Editing an antibody Fv against a tick COMM domain protein

Target, a putative COMM domain-containing protein from Ixodes: MEARSARILGGRPLEPVLADMRVLNKLSDDQFAELTDLALRFLVSKDWAALAEAVDAFAARHGANAALLRPCSKSLVLLAAEALRQNLGSAQVRRDLGSLSLDAAKAATLAERWAAAYSSRGARPNQLLDAQWKFGLTVASSEHELKSSFVQLKLCIEDRSAGDAPRDVHVEMSLPQFYSLCHEMEQAKRTLQSLHGS

Starting antibody, VH and VL: VH: EVQLVESGGGLVQPGGSLRLSCAASGFFLRRYNMHWVRQAPGKGLEWVAYIISYSDDAYYADSVKGRFTISADTSKNTAYLQMNSLRAEDTAVYYCARGLGPYYYFLTGMAYWGQGTLVTVSS VL: DIQMTQSPSSLSASVGDRVTITCRASQSIDNDLAWYQQKPGKAPKLLIYSASSLQSGVPSRFSGSRSGTDFTLTISSLQPEDFATYYCQQSDLFGPPTFGQGTKVEIK

In silico complex, binder last:
């Protein structure tokens, strides 16, 4: 009952996650740490095929059943991704994992490794801080040039590769390109709202 | 009313192929682990393979790895065992079986079994 | 692979006798052990799961227990319908599921 309210679960079904936690508890603490570090490498890419290959190698090294560990590794990645999406603190991650029946030592390990990976800049996307734009019109009458319109867009981002300092990105695009960008952003917004509504 | 019905057994020559089916009723296949277990004439039980139906992850006995493929079609509520490169030592009654409860696949036994289907590999 | 050593390979007993069958695992498998009954020409029937839990519909004269890596199936008062072969089976994270070689129980 408490497990159903775990924030790190998001909208995913509880029962498969509980089953995965029981399998993970069968690993030694050192094996769990190794699997966790391996799985967290896929936090951003979510390349499930590459993850499965890495898990197969892990299972072979430890004489473990890869078929049981593959869904577990995917669960680790998805739980970590939900923690990132909600910007959960390490203490909350640890509490949620405990409510999902992960052993206390393993929950502490995952929360610690999660915190380290989250701060490593490759796991957290650049954040848009501000956007400004203006329209312009290019007019050239002496050479029979056609009028063209453009948008200058200034994006202020928190750049993880530059030590989190704000950085301005300047983009000039045609009006059709600008409308296409707006359409893509609206589609992304609807997709994100659908995931949160689940 | 859980029921499992195997089909597809028969006589096949060495090197041949055969596909076994396990039609399930009374439960949703997707929620359970499904197993194949075989028994050679006059011998004990030998586990062959299982599939975790909700993730499609499969595991095989060393004796069949690379030759046999277990799969599940949740739209037909049916599990399959594709057997390739068959050998005389693959001759057995093949049972399909379901795990005891949903999502508890390493803590449970095989609670429900089909009637078995005979596979004979002989020249 | 985890080996399950089952003993005895066969036994004879009378109706009403207490019967004990033992399986030893080659390494720790926690409580991840099941017991099955199989009659000639029939599929196995699950008796005990998780070492000691009685499957629904199985008579209470059947019980299972564990001491370390040693597992025991007990029939407290043997009945004529208990003539069968009995198998233990482990299902652990570290290796494929494996069965014991079986114990044939014959009624005198």
């Amino acid at each position: 009952m408490e497990a159903r309210s775990a924030r790190i679960l998001g909208g995913r079904p509880l029962e498969p996650v509980l089953a995965d936690m029981r399998v993970l508890n069968k690993l030694s603490d050192d094996q769990f740490a190794e699997l966790t570090d391996l799985a967290l490498r896929f936090l951003v890419s979510k390349d499930w095929a590459a993850l499965a290959e890495a898990v197969d190698a892990f299972a072979a090294r430890h004489g473990a059943n890869a078929a049981l560990l593959r869904p577990c590794s995917k669960s680790l990645v998805l739980l970590a991704a939900e923690a990132l999406r909600q910007n959960l603190g390490s203490a909350q991650v640890r509490r949620d994992l405990g409510s999902l029946s992960l052993d206390a030592a393993k929950a502490a390990t995952l929360a610690e490794r999660w915190a380290a990976a989250y701060s490593s800049r490759g796991a957290r996307p650049n954040q848009l801080l501000d956007a400004q734009w203006k329209f312009g019109l290019t007019v050239a009458s002496s050479e029979h040039e056609l009028k063209s319109s453009f948008v200058q867009l200034k994006l202020c981002i928190e750049d993880r590769s530059a030590g989190d300092a704000p950085r301005d990105v300047h983009v000039e695009m045609s009006l059709p390109q600008f409308y296409s960008l707006c359409h893509e952003m609206e589609q992304a917004k609807r997709t994100l709202q659908s995931l949160h509504g689940s | 009313e859980v029921q499992l019905v195997e089909s597809g057994g028969g006589l096949v020559q060495p090197g041949g192929s055969l596909r076994l089916s396990c039609a399930a009723s009374g439960f949703f296949l997707r929620r359970y682990n499904m197993h194949w277990v075989r028994q050679a004439p006059g011998k004990g039980l030998e586990w062959v393979a299982y599939i975790i139906s909700y993730s499609d992850d499969a595991y095989y006995a060393d004796s069949v790895k690379g030759r046999f493929t277990i799969s599940a079609d949740t739209s037909k509520n049916t599990a399959y065992l594709q057997m390739n490169s068959l050998r005389a030592e693959d001759t057995a009654v093949y049972y399909c079986a379901r795990g005891l409860g949903p999502y508890y696949y390493f803590l449970t036994g095989m609670a429900y079994w089909g009637q078995g289907t005979l596979v004979t590999v002989s020249s | 692979d985890i080996q399950m050593t089952q003993s005895p390979s066969s036994l004879s007993a009378s109706v009403g006798d207490r019967v004990t069958i033992t399986c030893r695992a080659s390494q720790s498998i926690d409580n991840d052990l099941a017991w099955y009954q199989q009659k000639p020409g029939k599929a196995p029937k699950l008796l005990i799961y998780s070492a000691s839990s009685l499957q629904s519909g199985v008579p209470s004269r059947f019980s299972g227990s564990r001491s370390g890596t040693d597992f025991t199936l007990t029939i407290s008062s043997l009945q004529p319908e208990d003539f069968a072969t009995y198998y233990c089976q482990q299902s652990d994270l570290f290796g494929p599921p494996t069965f014991g070689q079986g114990t044939k129980v014959e009624i005198k």

The site is mostly helical. Target Val23, Leu27, Leu68 and Leu69 offer nonpolar surface, while Glu15, Arg22, Lys26 and Arg70 supply charges. Numbering is sequential along each chain; antibody residues carry VH or VL, and all others are the target's. Every structure and change in binding here is computed, not measured.

The starting antibody is the current lead until a step improves on it.

Q: Is the variant with VH Asp57Glu and Ala58Tyr predicted to bind more tightly than the current lead?

A: Yes, more tightly, and both edits carry forward. VH Glu57 keeps the salt bridge to Arg70 and the contact with Ala67, and its longer side chain also reaches Pro71. VH 58 only grazes Ala67 either way, so the glutamate is the likelier contributor, though it is not tested alone.

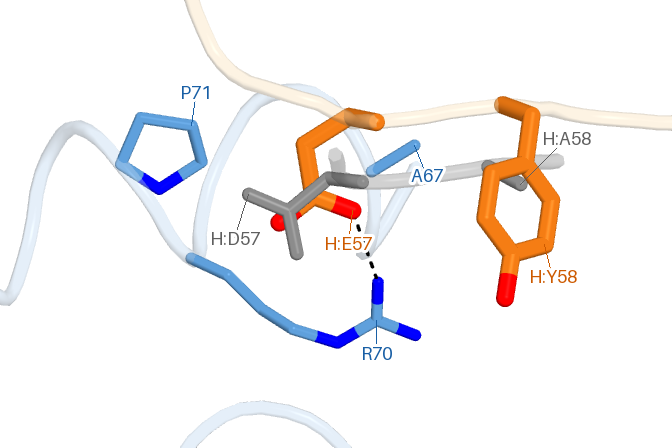
VH Asp57Glu and Ala58Tyr by Ala67, Arg70 and Pro71, with old side chains gray, new ones orange and target residues blue. Each close-up shows one of several predicted models, with close polar atoms joined by dashes; the discussion ignores those that don't recur across predictions.

Q: Can VH Phe106Ala with VL Asp32Asn and Leu93Ile be regarded as beneficial?

A: No, they are predicted to be highly detrimental, and no reliable complex emerges. VH Phe106 rests against Lys26 and VL Asp32 pairs with its charge, so shrinking one and neutralizing the other may weaken that grip. Isoleucine's branch near the backbone may also fit poorly where VL Leu93 meets Leu27, Leu68 and Leu69.

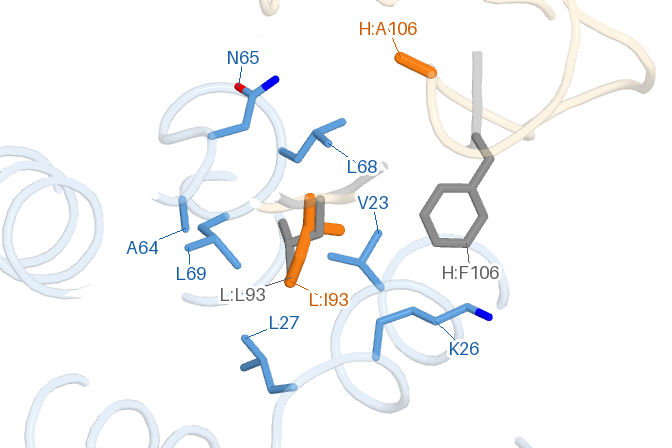
VL Leu93Ile and VH Phe106Ala near Lys26, Leu27, Leu68 and Leu69.

Q: Can VH Tyr58Thr and Tyr59Glu with VL Phe94Asn out-bind the current lead?

A: No, the prediction falls far short, leaving the antibody's placement uncertain. The edits remove rings that lie against Asn65 (VH Tyr59) and against Leu27, Gln31 and Ala64 (VL Phe94). Smaller polar side chains probably cannot cover those surfaces.

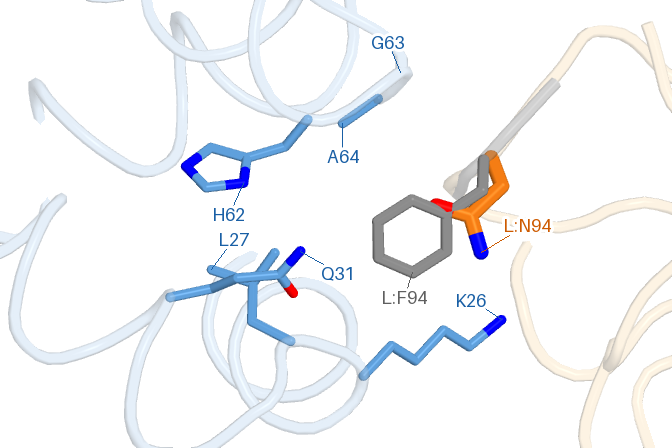
VL Phe94Asn near Leu27, Gln31 and Ala64.

Q: Do VH Ser55Asp and Phe106Leu with VL Asp92Asn tighten predicted binding?

A: Yes, and this variant becomes the current lead. The contacts do not explain why. VH Asp55 still touches Pro71 but sits near the like-charged Asp20, VH Leu106 loses the Lys26 contact in this model, and VL 92 has no lasting contact before or after. VL Leu93 trades Ala64 for Val23.

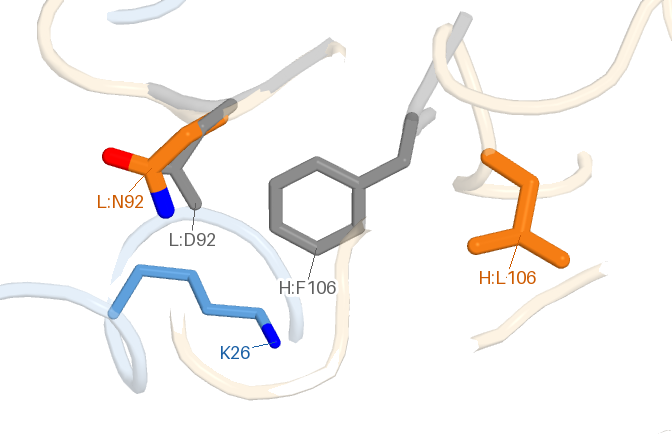
VH Phe106Leu and VL Asp92Asn, shown with Lys26.

Q: Are VH Tyr105Val and VL Phe94Tyr beneficial for engaging the target?

A: No, they are about neutral in the prediction and are not kept. VH Val105 gains contact with Val23. VL Tyr94 hydrogen-bonds to Gln31 and the Lys26 backbone but no longer rests on Leu27, so gains and losses may cancel.

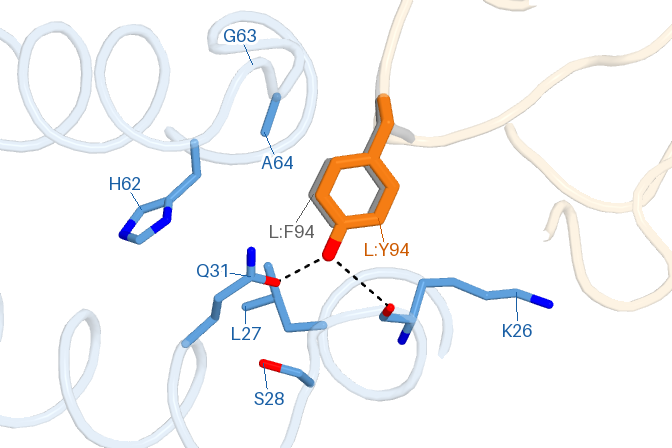
VL Phe94Tyr near Lys26, Leu27, Gln31 and Ala64.

Q: Can VH Tyr104Glu and Tyr105Val with VL Phe94Tyr out-bind the current lead?

A: No, they roughly tie in the model, and the lead stays. VH Glu104 forms a salt bridge with Arg22 where tyrosine has no stable contact, VH Val105 touches Leu68, and VL Tyr94 bonds to Gln31. Added to the previous step's edits, the salt bridge brings no clear gain.

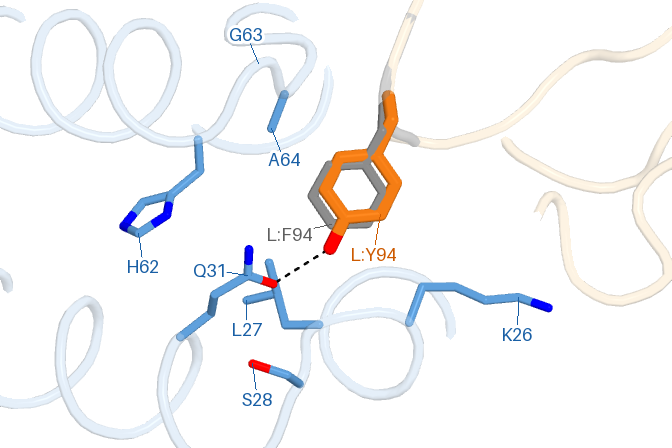
VL Phe94Tyr beside Gln31 and Ala64.

Q: Should VH Tyr103Thr with VL Asp32Asn and Gly95Leu bind more tightly?

A: No, far less tightly by prediction, with no dependable docking. Threonine lacks the ring that VH Tyr103 lays on Glu15 and Pro16, and VL Asn32 has no charge to pair with Lys26. Leucine may also crowd Gly63 and Asn65, which VL Gly95 just brushes.

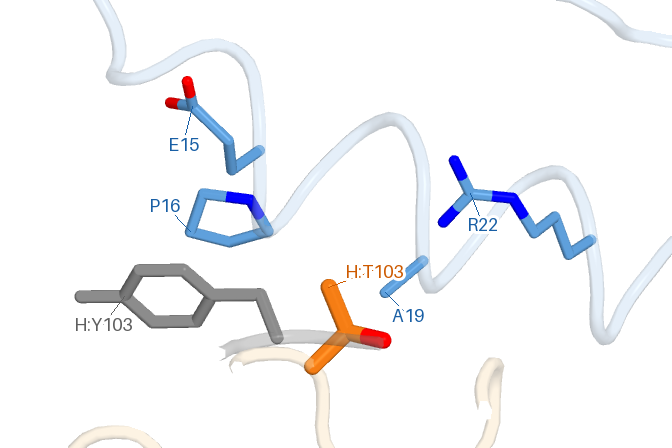
VH Tyr103Thr near Glu15 and Pro16, overlaid on the earlier design's pose.

Q: Can VH Glu57Phe with VL Leu93Met and Phe94Gln be considered helpful?

A: No, they are computed to be very harmful, and the complex is unresolved. VH Phe57 cannot form the Arg70 salt bridge. Flexible methionine and polar glutamine may fit the surface around Leu27 less well than VL Leu93 and Phe94 do.

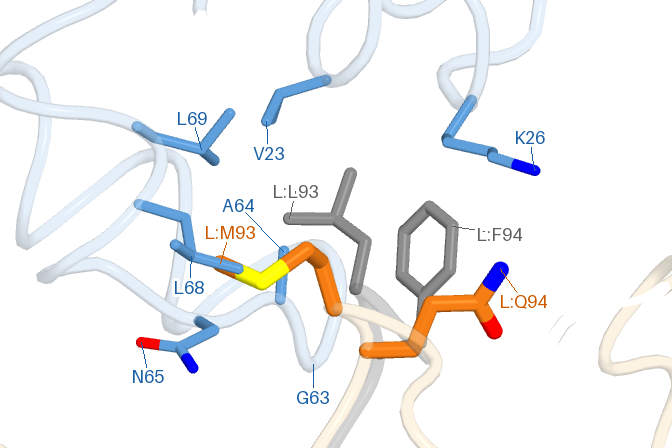
VL Leu93Met and Phe94Gln near Val23, Ala64 and Leu68, overlaid on the earlier design's pose.

Q: Can VH Tyr58Ala with VL Asp30Gly and Gly95Thr outdo the current lead?

A: No, predicted binding falls far short, without a trustworthy arrangement. Glycine cannot replace VL Asp30's salt bridge to Lys26. Threonine at VL 95 adds bulk and restricts the backbone beside Gly63 and Asn65, while VH 58 has little contact to lose.

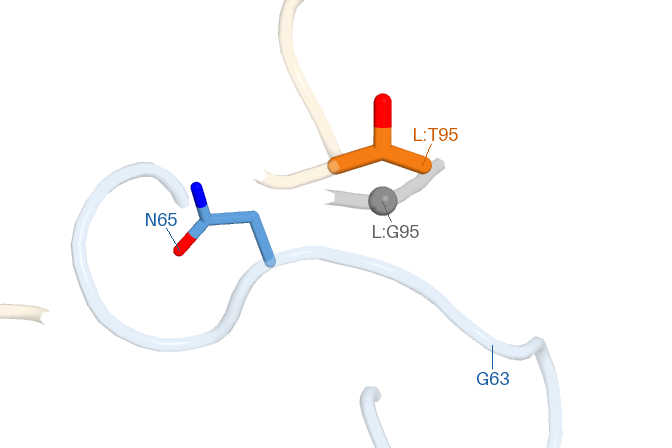
VL Gly95Thr near Gly63 and Asn65, overlaid on the earlier design's pose.

Q: Does the variant with VH Asp55Ser and Glu57Tyr hold the target more tightly?

A: No, it is predicted to bind much less tightly. VH Tyr57 still covers Ala67, Arg70 and Pro71 but forms no salt bridge, which suggests that charge matters here beyond shape. VH Ser55 removes the like-charge pairing with Asp20 but also loses Pro71.

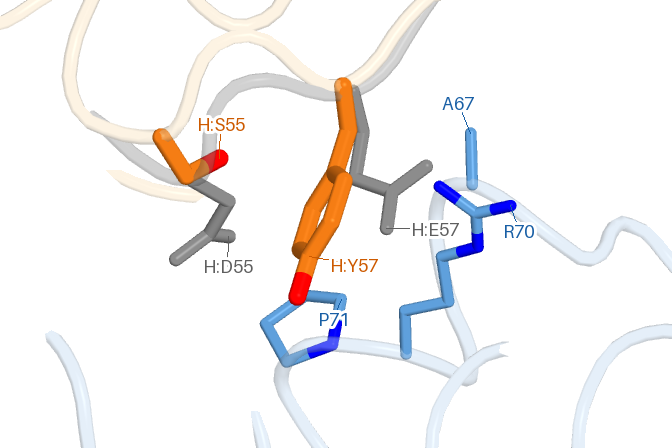
VH Glu57Tyr and Asp55Ser near Ala67, Arg70 and Pro71, with the old binder overlaid on the new pose.

Q: Can VH Phe28Thr and Tyr104Glu with VL Phe94Tyr be regarded as beneficial?

A: Yes, they are predicted to be beneficial, and all carry forward. VH Glu104 pairs with Arg22, and VL Tyr94's hydroxyl allows hydrogen bonds to Gln31 and the Lys26 backbone. VH 28 makes no steady contact as either residue. The other two edits only tie when combined with VH Tyr105Val, so keeping VH Tyr105 or gaining VH Thr28 may make the difference.

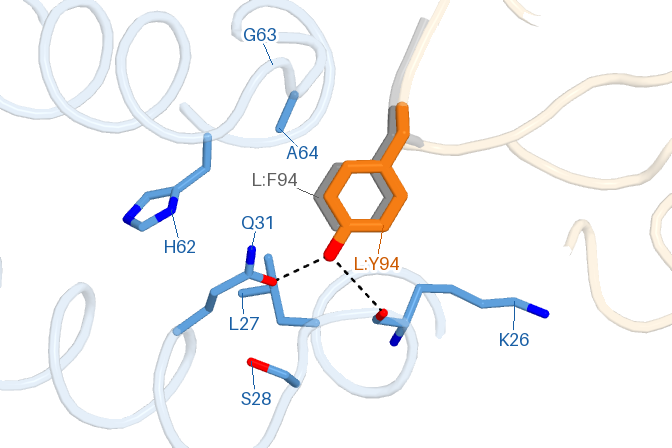
VL Phe94Tyr with Lys26, Gln31 and Ala64.

Q: Can VH Tyr54Gln with VL Leu93Phe and Tyr94Phe out-bind the current lead?

A: No, the model puts it far behind. VH Gln54 loses the contact with Pro16. VL Phe93 reaches Val23 but gives up the backbone hydrogen bond to Asn65, perhaps because its bulk shifts the loop. VL Phe94 regains Leu27 without tyrosine's hydrogen bonds, and the VH Glu104 bridge to Arg22 also disappears.

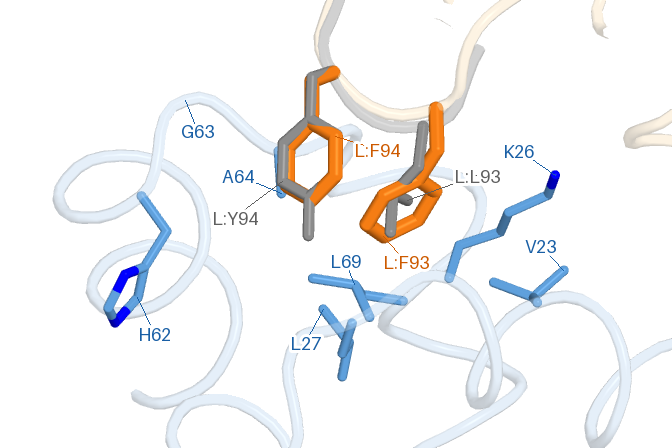
VL Leu93Phe and Tyr94Phe near Val23, Lys26, Leu27 and Ala64.

Q: Do VH Tyr50Phe and VL Tyr94Glu give tighter binding?

A: No, predicted binding is far weaker, and no convincing fit is found. VH Phe50 lacks the hydroxyl that bonds to Asn65. VL Glu94 has no ring to set against Ala64 and normally cannot donate a hydrogen bond to the Lys26 backbone.

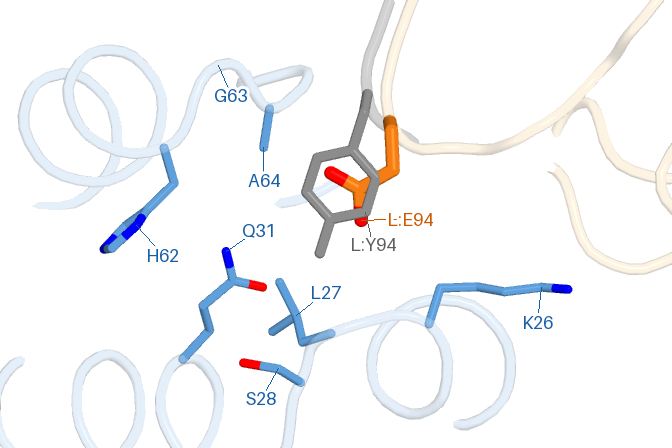
VL Tyr94Glu near Lys26, Gln31 and Ala64, overlaid on the earlier design's pose.

Q: Are VH Asp55Ser and Tyr59Phe with VL Tyr94Asn of benefit?

A: No, they are strongly detrimental in the model. VH Ser55 and Phe59 keep their contacts with Pro71 and Asn65. VL Asn94, apparently too short, loses tyrosine's hydrogen bonds and merely skims Gln31 and Ala64, making it the likeliest cause. Elsewhere, VH Tyr54 loses Pro16 and VH Leu106 loses Leu68.

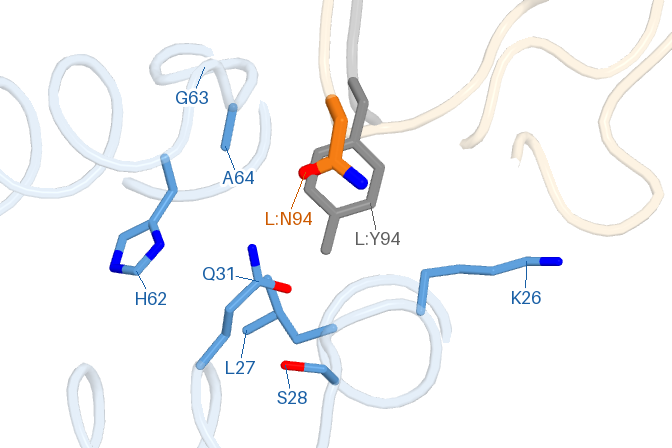
VL Tyr94Asn near Lys26, Gln31, His62 and Ala64.

Q: Can VL Asp32Lys, Leu93Ala and Tyr94Leu beat the current lead?

A: No, they fall far short in the prediction, with no settled binding position. VL Lys32 puts a positive charge where aspartate pairs with Lys26. VL Ala93 likely leaves a gap by Leu27, Leu68 and Leu69, and VL Leu94's side chain cannot hydrogen-bond to Gln31.

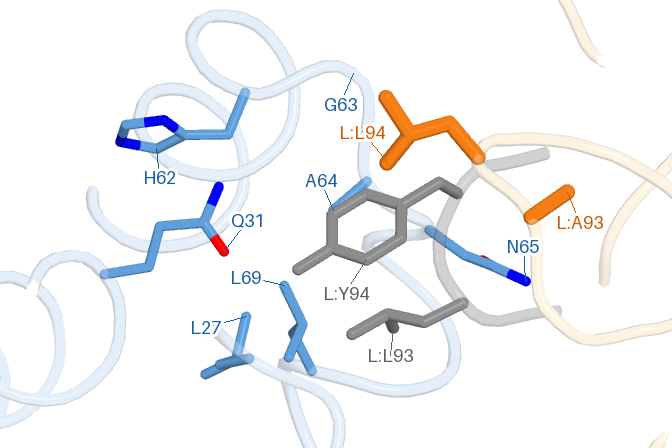
VL Tyr94Leu and Leu93Ala near Leu27, Gln31 and Leu69, overlaid on the earlier design's pose.

The best design overall carries VH Phe28Thr, Ser55Asp, Asp57Glu, Ala58Tyr, Tyr104Glu and Phe106Leu, plus VL Asp92Asn and Phe94Tyr. It is predicted to bind far better than the start, through a confidently modelled interface.

Final sequence: VH: EVQLVESGGGLVQPGGSLRLSCAASGFTLRRYNMHWVRQAPGKGLEWVAYIISYDDEYYYADSVKGRFTISADTSKNTAYLQMNSLRAEDTAVYYCARGLGPYEYLLTGMAYWGQGTLVTVSS VL: DIQMTQSPSSLSASVGDRVTITCRASQSIDNDLAWYQQKPGKAPKLLIYSASSLQSGVPSRFSGSRSGTDFTLTISSLQPEDFATYYCQQSNLYGPPTFGQGTKVEIK

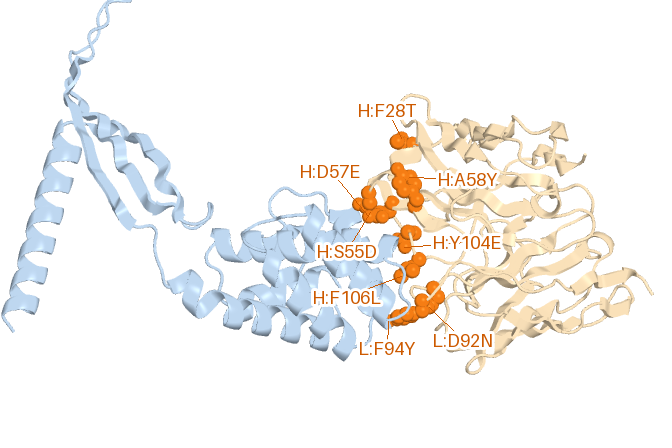
The final complex, with the target pale blue, the antibody pale orange and side chains that differ from the start as orange spheres.

Q: What does this target want from a binder?

A: The predictions favor nonpolar packing supported by matched charges. Leucine at VL 93 covers Leu27, Leu68 and Leu69 while its backbone bonds to Asn65, and VH Leu106 meets Val23, Lys26 and Leu68 in the final model. Acidic side chains suit the basic residues: VL Asp30 and Asp32 for Lys26, VH Glu57 for Arg70 and VH Glu104 for Arg22. VH Arg31 complements Glu15.

VL 94 favors an aromatic ring, with tyrosine adding hydrogen bonds. Tyrosines also serve at VH 50 and 59 against Asn65, and at VH 54 and 103 against Pro16. The predictions argue against removing the acids facing Lys26 or Arg70, replacing VL Leu93, losing the ring at VL 94 or enlarging VL Gly95. Since every step combines edits, these preferences for single positions remain inferences.